# Editing a nanobody against an archaeal exosome protein

The target is an archaeal exosome protein, or possibly one domain of it: MVQVVSARISAIVHATENPEKVIYAMRQACPQELFQSKPERRGLRGHYGNEISTVTLSLRGRPAGLFFSHLARILPSGDRETLLNDLDTRLDEEGRLHLRLGKEQCFRGALRLKDQDPIKILVSFRKSSDPGLRLAEDIRQFLDIPLDHNGSPSDAKVR

The starting nanobody, numbered sequentially along its chain: ELQLVESGGGLVQAGGSLTVSCAASGRTFDITRMAWSRQAPGKERELVAGITRRGRIYYADTVKGRFTISRDNAKNTLYLQMNSLKPEDTAMYYCAASLEPGGLHPGPGWYWGQGTQVTVSG

Predicted complex (target, then binder):
């Protein structure tokens, strides 16, 4: 069993983007229980004021676990398979999982793994007594298990 | 600021060997991860191999056992030694590097070279 310690969800707000739309896209990746969470926004370019900014939602403990379980449940089966196949490339040397969702796709209500202009997700896990390869395998097993009793990985919520 | 230039591509017969190189210049001390990706015509770019500053190495299953990634920090050069080449290895090979921590899956903020063509005949 894998235990989530924290999750950090972030996205860049480009100068031409409405920050509220970017926040809306981020919330499409979140379960309903987290809709009241308030992302923090920070400017990146002082010379131009808030020309480019970031929006970040930081979760710890149970909220982080809810987020990751929800994400694993609602990712399309093709994207879940992609993630399972290349998981080793998405773990850093500290054992944190780096994921990227398409910001535009999330805004439209579709969660897809995309590298271009992403919503970035960083998930930290509690390490077992056997670090390294055990963590990757535990994550892989968690992602491969159906989240409801019907065994449908993409159909955990009908709504 | 960080520049990557690949070299060493060419035509090689199936079963042969070839080494491609990537010379890095600029902010080379800040590099945390480097990788080789490849793109065949009509296909998406795919990660072939990667190496971190601490020496963690990844190989795609399709090349594991045949390809070797290495890095010469004194020369700021990344290498990919390719043995037992197959026609399926024909692609444009790209060097990529990141200045930020993370995994080996290239993405936003990575620097890319312009690529070197490897063609495997037979």
């Amino acid at each position: 069993m894998v235990q989530v310690v924290s999750a950090r969800i972030s996205a860049i707000v480009h100068a031409t983007e409405n920050p509220e739309k970017v926040i809306y896209a981020m919330r499409q990746a979140c379960p309903q229980e987290l809709f009241q969470s308030k992302p923090e926004r920070r400017g990146l370019r002082g010379h131009y004021g808030n020309e480019i900014s970031t929006v970040t939602l930081s979760l710890r403990g149970r909220p982080a676990g809810l987020f990751f379980s929800h994400l694993a449940r609602i990712l399309p089966s093709g994207d879940r398979e992609t993630l399972l196949n290349d998981l080793d490339t998405r773990l850093d040397e500290e054992g944190r999982l780096h994921l990227r969702l398409g910001k535009e796709q999330c805004f439209r209500g579709a969660l897809r793994l995309k590298d271009q202009d992403p919503i970035k997700i960083l998930v930290s896990f509690r390490k077992s007594s056997d670090p390294g390869l055990r963590l990757a395998e535990d994550i892989r097993q968690f992602l491969d298990i159906p989240l409801d009793h019907n065994g449908s990985p993409s159909d955990a919520k009908v709504r | 600021e960080l520049q990557l230039v690949e070299s060493g591509g060419g035509l090689v017969q199936a079963g042969g060997s070839l080494t491609v190189s990537c010379a890095a210049s600029g902010r080379t001390f800040d590099i945390t991860r480097m990788a080789w990706s490849r793109q065949a015509p009509g296909k998406e770019r795919e990660l072939v191999a990667g190496i971190t500053r601490r020496g963690r190495i990844y190989y795609a299953d399709t090349v594991k056992g045949r390809f070797t990634i290495s890095r010469d920090n004194a020369k700021n050069t990344l290498y990919l030694q390719m043995n037992s080449l197959k026609p399926e290895d024909t692609a444009m090979y790209y060097c990529a590097a990141s200045l930020e921590p993370g995994g080996l899956h290239p993405g936003p903020g990575w620097y890319w070279g312009q690529g070197t063509q490897v063609t495997v005949s037979g």

All structures and binding effects here are computed predictions, not experimental findings.

## Trial 1: Y58F and G107E

Q: Consider Y58F with G107E. Does the pair raise, lower, or preserve binding?

A: It raises predicted binding, and this design replaces the start as the reference, our best so far. In CDR2, F58 keeps the tyrosine's contact with target T89 and adds D88. In CDR3, glycine only grazes target R100, while E107 forms a salt bridge with it, although neighbouring binder residues lose their R100 contacts. Either edit could account for the gain.

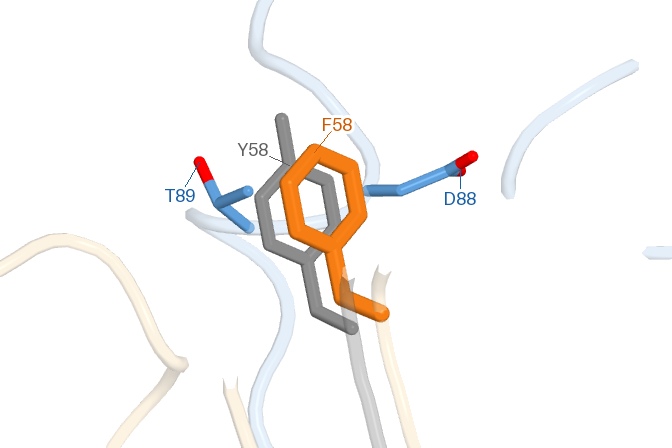
Y58F beside target D88 and T89, with the old side chain gray, the new one orange and target residues blue. These views use one predicted model apiece and draw its polar contacts as dashes; the description keeps to bonds found in a majority of the models.

## Trial 2: P106L

Q: Plainly, does P106L help or harm binding?

A: It helps greatly in the prediction and joins the reference. This CDR3 proline only brushes target D115, and leucine has no lasting target contact. Binder H105 settles against target D115, while binder E107 loses its salt bridge. These contacts hardly explain so large a gain; perhaps removing the rigid proline lets the loop sit better.

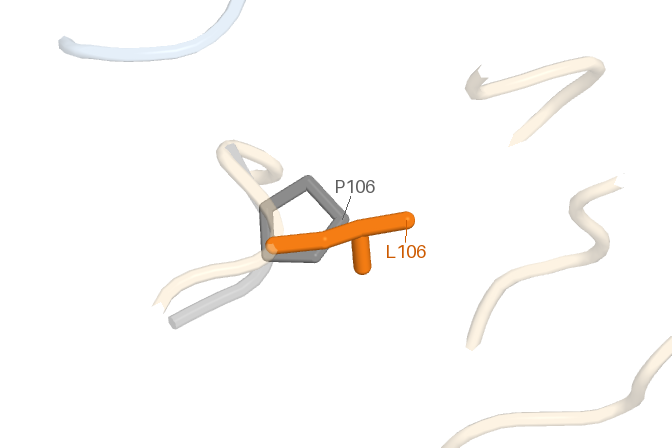
P106L, with no target residue near enough to draw.

## Trial 3: G103P

Q: What does G103P do to the strength of the complex?

A: It weakens the modelled complex, so glycine stays. In CDR3, G103 lightly touches target T89, L91, D92 and H98, whereas proline presses against R90, D92 and H98. Binder E107 regains its salt bridge, but H105 no longer rests against target D115. The loop may need glycine's flexibility or small size here.

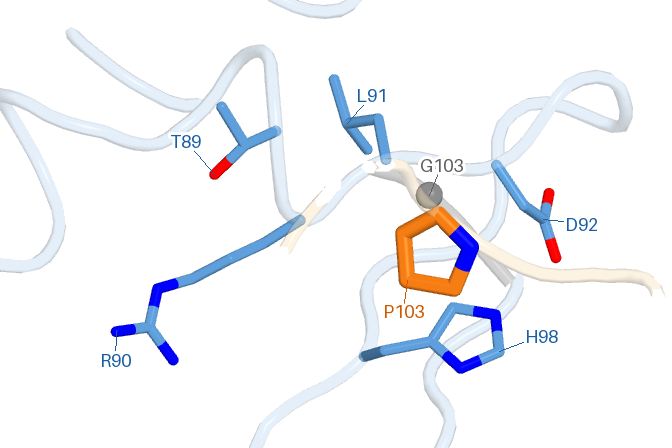
G103P with target T89, R90, L91, D92 and H98.

## Trial 4: G103I, L104I and E107D

Q: If G103I, L104I and E107D were the only differences from the reference, would binding remain the same?

A: No, it is predicted to fall sharply, and the edits are dropped. In the reference, G103 skims the target, L104 makes a backbone hydrogen bond with target T89, and E107 lies against target R100. The variant cannot be placed reliably, so its contacts are unknown. Branched isoleucines might crowd CDR3, but no single edit can be blamed.

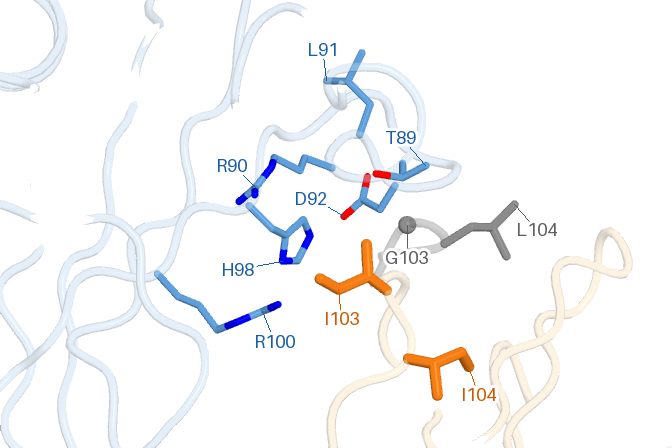
G103I and L104I with target T89, R90, L91, D92, H98 and R100.

## Trial 5: E107K

Q: Consider E107K. Does it raise, lower, or preserve binding?

A: It lowers predicted binding, so E107 stays. Lysine still touches target R100 and also reaches D115, but it puts a positive charge beside the arginine where glutamate offers a negative one. Repulsion is the likely cost.

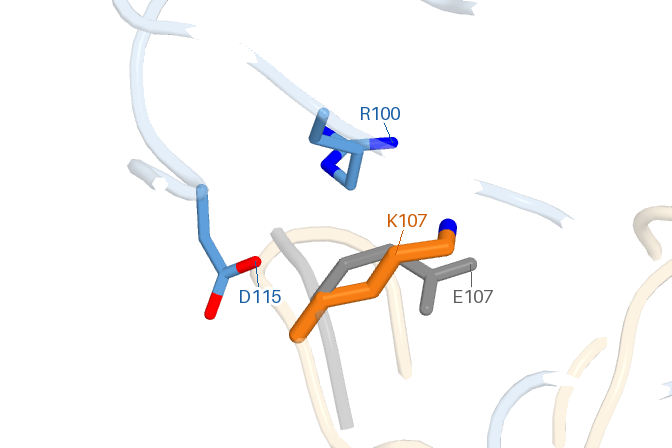
E107K with target R100 and D115.

## Trial 6: R54K, G55P and R56L

Q: Do R54K, G55P and R56L together help or harm binding?

A: They are predicted to help, and all three CDR2 edits enter the reference. K54 preserves the arginine's contacts with target E93 and its salt bridge to E94. P55 gives up glycine's faint touch on target E93. L56 trades hydrogen bonds to the target backbone at D88 and L91 for close contact with D92 and E93. Binder R53 also gains a backbone hydrogen bond to target E93. The loop may fit better, though the credit belongs to the group.

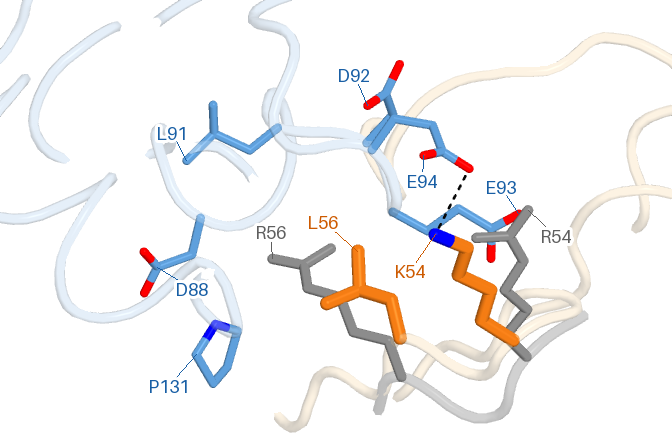
R54K and R56L with target D88, L91, D92, E93, E94 and P131.

## Trial 7: P108D

Q: What does P108D do to the strength of the complex?

A: It weakens the computed complex, so proline stays. In CDR3, P108 rests against target D115 and Q116. Aspartate keeps only Q116, and binder H105 also loses its snug fit against target D115. An acid may be unwelcome near D115, or the loop may miss proline's stiffness.

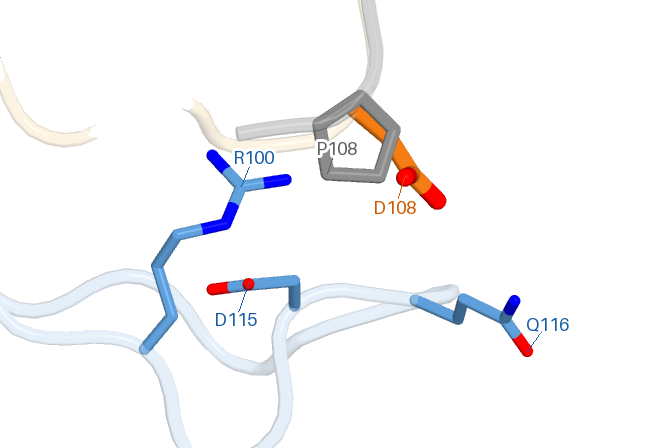
P108D with target R100, D115 and Q116.

## Trial 8: T52R and K54N

Q: If only T52R and K54N set a design apart from the reference, would binding remain the same?

A: No, predicted binding drops steeply, and neither edit is kept. T52's hydrogen bond to target E93 gives way to one from arginine to the target's L91 backbone. N54 loses lysine's hold on target E93 and E94, and binder R53, L56 and H105 also shed contacts, though L104 gains one with target T89. Together, the edits seem to loosen CDR2's grip on the acidic target loop.

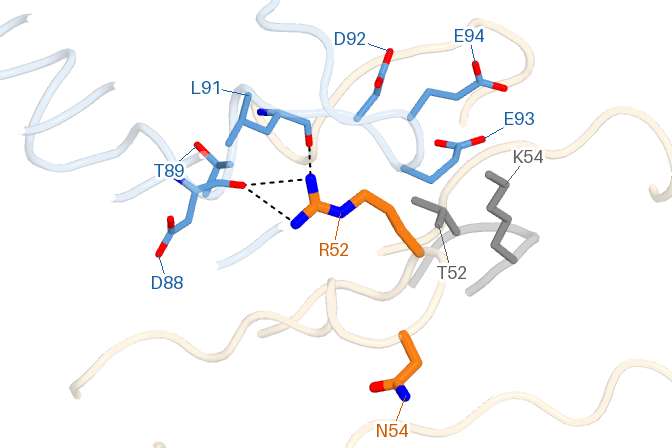
T52R and K54N with target D88, T89, L91, D92, E93 and E94.

## Trial 9: L56F, H105R and E107G

Q: Consider L56F, H105R and E107G. Do they raise, lower, or preserve binding?

A: They lower modelled binding greatly, and the reference stands. F56 merely grazes target E93, where leucine fits against D92 and E93, and G107 loses target R100. R105 retains histidine's contacts with target T89 and R90 and forms salt bridges to D86 and D115, but brings positive charge close to R90 and R100. Repulsion and lost packing may outweigh the new bridges.

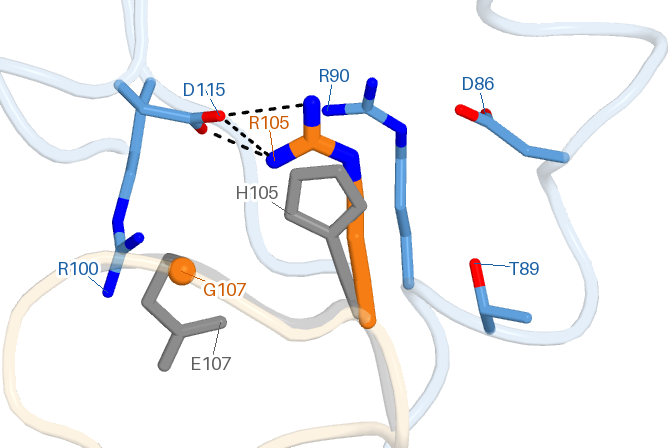
H105R and E107G with target D86, T89, R90, R100 and D115.

## Trial 10: L56S

Q: Put simply, does L56S help or harm binding?

A: It harms predicted binding, so leucine stays. L56 lies against target D92 and E93, while serine scarcely reaches E93. Even acidic residues offer carbon surfaces to lean on, and serine is probably too short to use them.

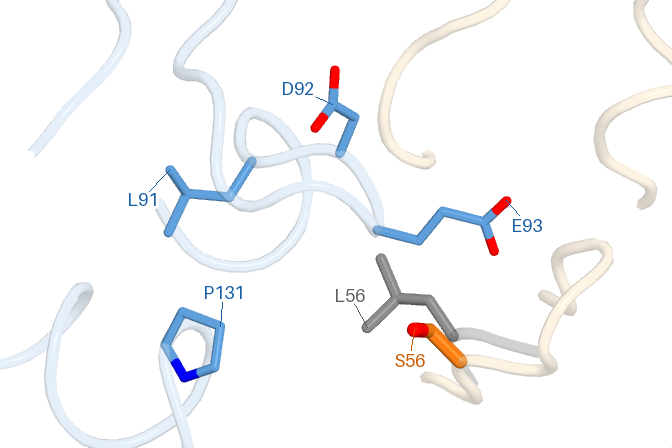
L56S with target L91, D92, E93 and P131.

## Trial 11: H105V

Q: What does H105V do to the strength of the complex?

A: It greatly weakens the predicted complex and is discarded. Valine keeps the backbone hydrogen bond to target T89 and still touches T89 and R90. It loses histidine's hydrogen bond and close fit with target D115, suggesting that this link matters a great deal.

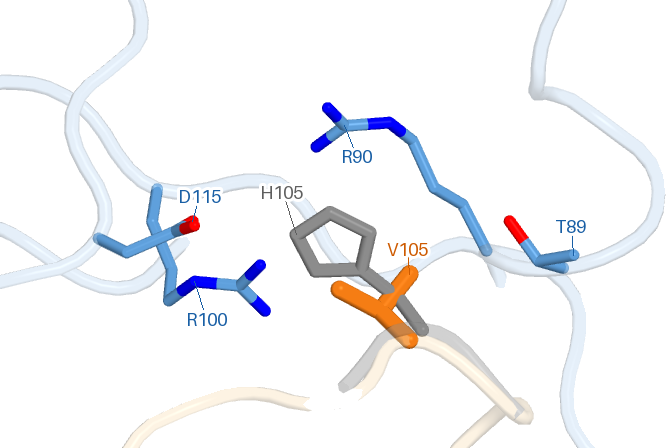
H105V with target T89, R90, R100 and D115.

## Trial 12: R53Y and L56D

Q: With R53Y and L56D as the only changes, would binding remain the same?

A: No, computed binding falls a long way, and the reference stays. The binder adopts a different pose, losing R53's backbone hydrogen bond to target E93 and L56's contacts with target D92 and E93. Neither replacement finds a steady partner. The acidic target loop may repel D56, but the tyrosine's effect cannot be separated out.

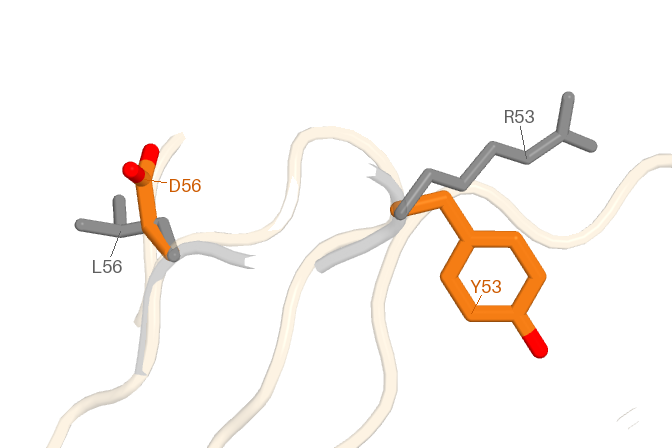
L56D and R53Y, with the old binder laid onto the new pose and no target residue near enough to draw.

## Trial 13: G102L

Q: Consider G102L. Does it raise, lower, or preserve binding?

A: It sharply lowers predicted binding, so glycine stays. In CDR3, G102 sits just within reach of target D92, E93 and H98. The leucine variant has no dependable placement to inspect, but there may be too little room for its side chain.

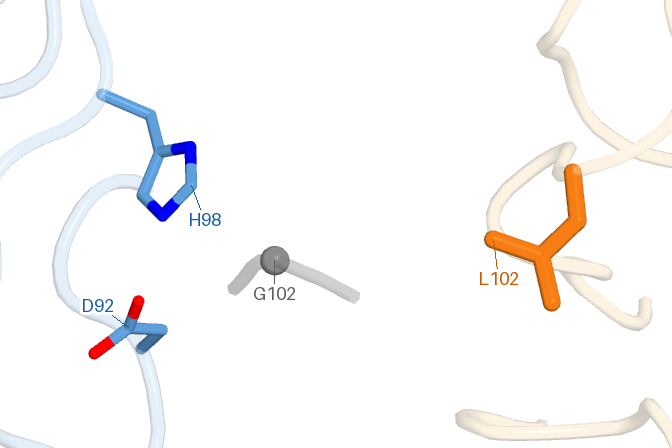
G102L laid onto the earlier design's pose, with target D92 and H98.

## Trial 14: F58Y

Q: Does the reversal F58Y help or harm binding?

A: Neither, really, in the prediction, so F58 stays. Tyrosine keeps target T89 and loses D88 at no clear cost. This hints that G107E drives the gain in trial 1, although the surrounding design has since changed.

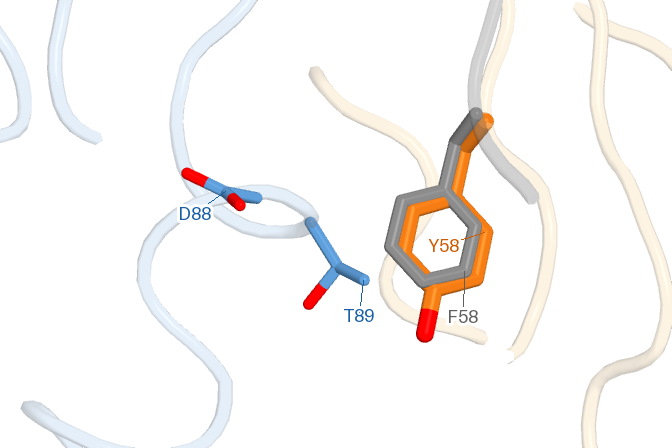
F58Y with target D88 and T89.

## Trial 15: E107D

Q: What does E107D do to the strength of the complex?

A: Nothing notable is predicted, and E107 remains. Aspartate keeps the contact with target R100, adds a salt bridge to it and touches D115. Either acid seems to serve, which points to one or both isoleucines as the trouble in trial 4.

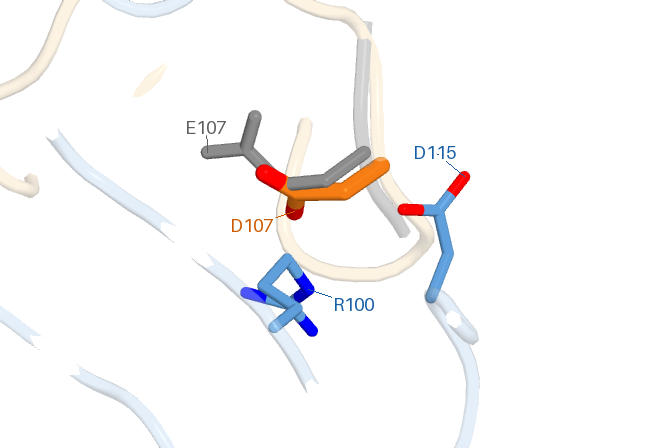
E107D with target R100 and D115.

## Trial 16: L56P and H105G

Q: If L56P and H105G were the only differences, would binding remain the same?

A: No, it is expected to decrease greatly, and both edits are dropped. They remove the leucine lying against target D92 and E93 and the histidine spanning target T89, R90 and D115. No trustworthy pose emerges, plausibly because both binding loops are disturbed at once.

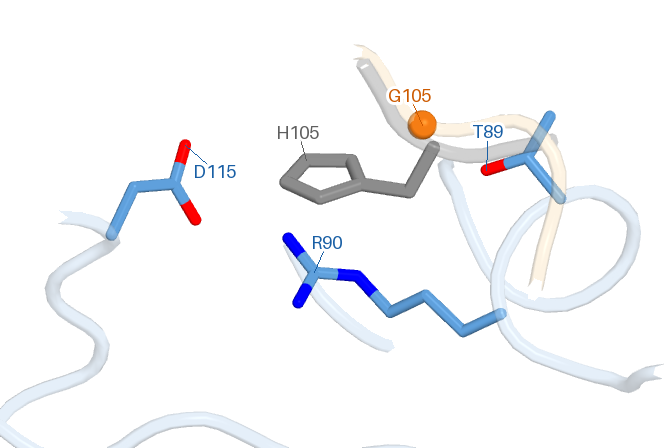
H105G laid onto the earlier design's pose, with target T89, R90 and D115.

## What this target wants from a binder

The best design comes from trial 6 and carries R54K, G55P, R56L, Y58F, P106L and G107E. It is predicted to bind far better than the start, with a confidently modelled interface.

Its sequence: ELQLVESGGGLVQAGGSLTVSCAASGRTFDITRMAWSRQAPGKERELVAGITRKPLIFYADTVKGRFTISRDNAKNTLYLQMNSLKPEDTAMYYCAASLEPGGLHLEPGWYWGQGTQVTVSG

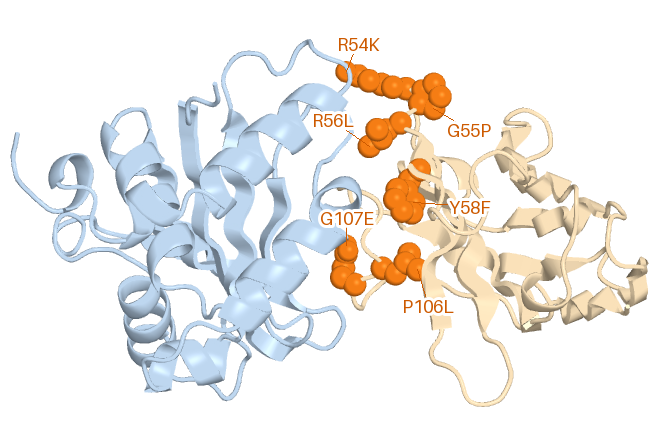
The final complex, with the target pale blue, the binder pale orange and side chains that differ from the start as orange spheres.

In CDR2, the predictions favor T52 and the backbones of R53 and K54 hydrogen bonding to target E93, with a positive side chain at 54 facing target E94. Leucine suits binder position 56, against target D92 and E93, and either phenylalanine or tyrosine suits 58.

In CDR3, they favor backbone bonds from L104 and H105 to target T89, with the histidine also reaching target D115. They prefer leucine over proline at 106, an acid at 107 beside target R100, and proline at 108 against target D115 and Q116.

The predictions argue against bulk at binder G102 or G103, valine at 105, a positive charge at 107, aspartate at 108 and a small polar side chain at 56.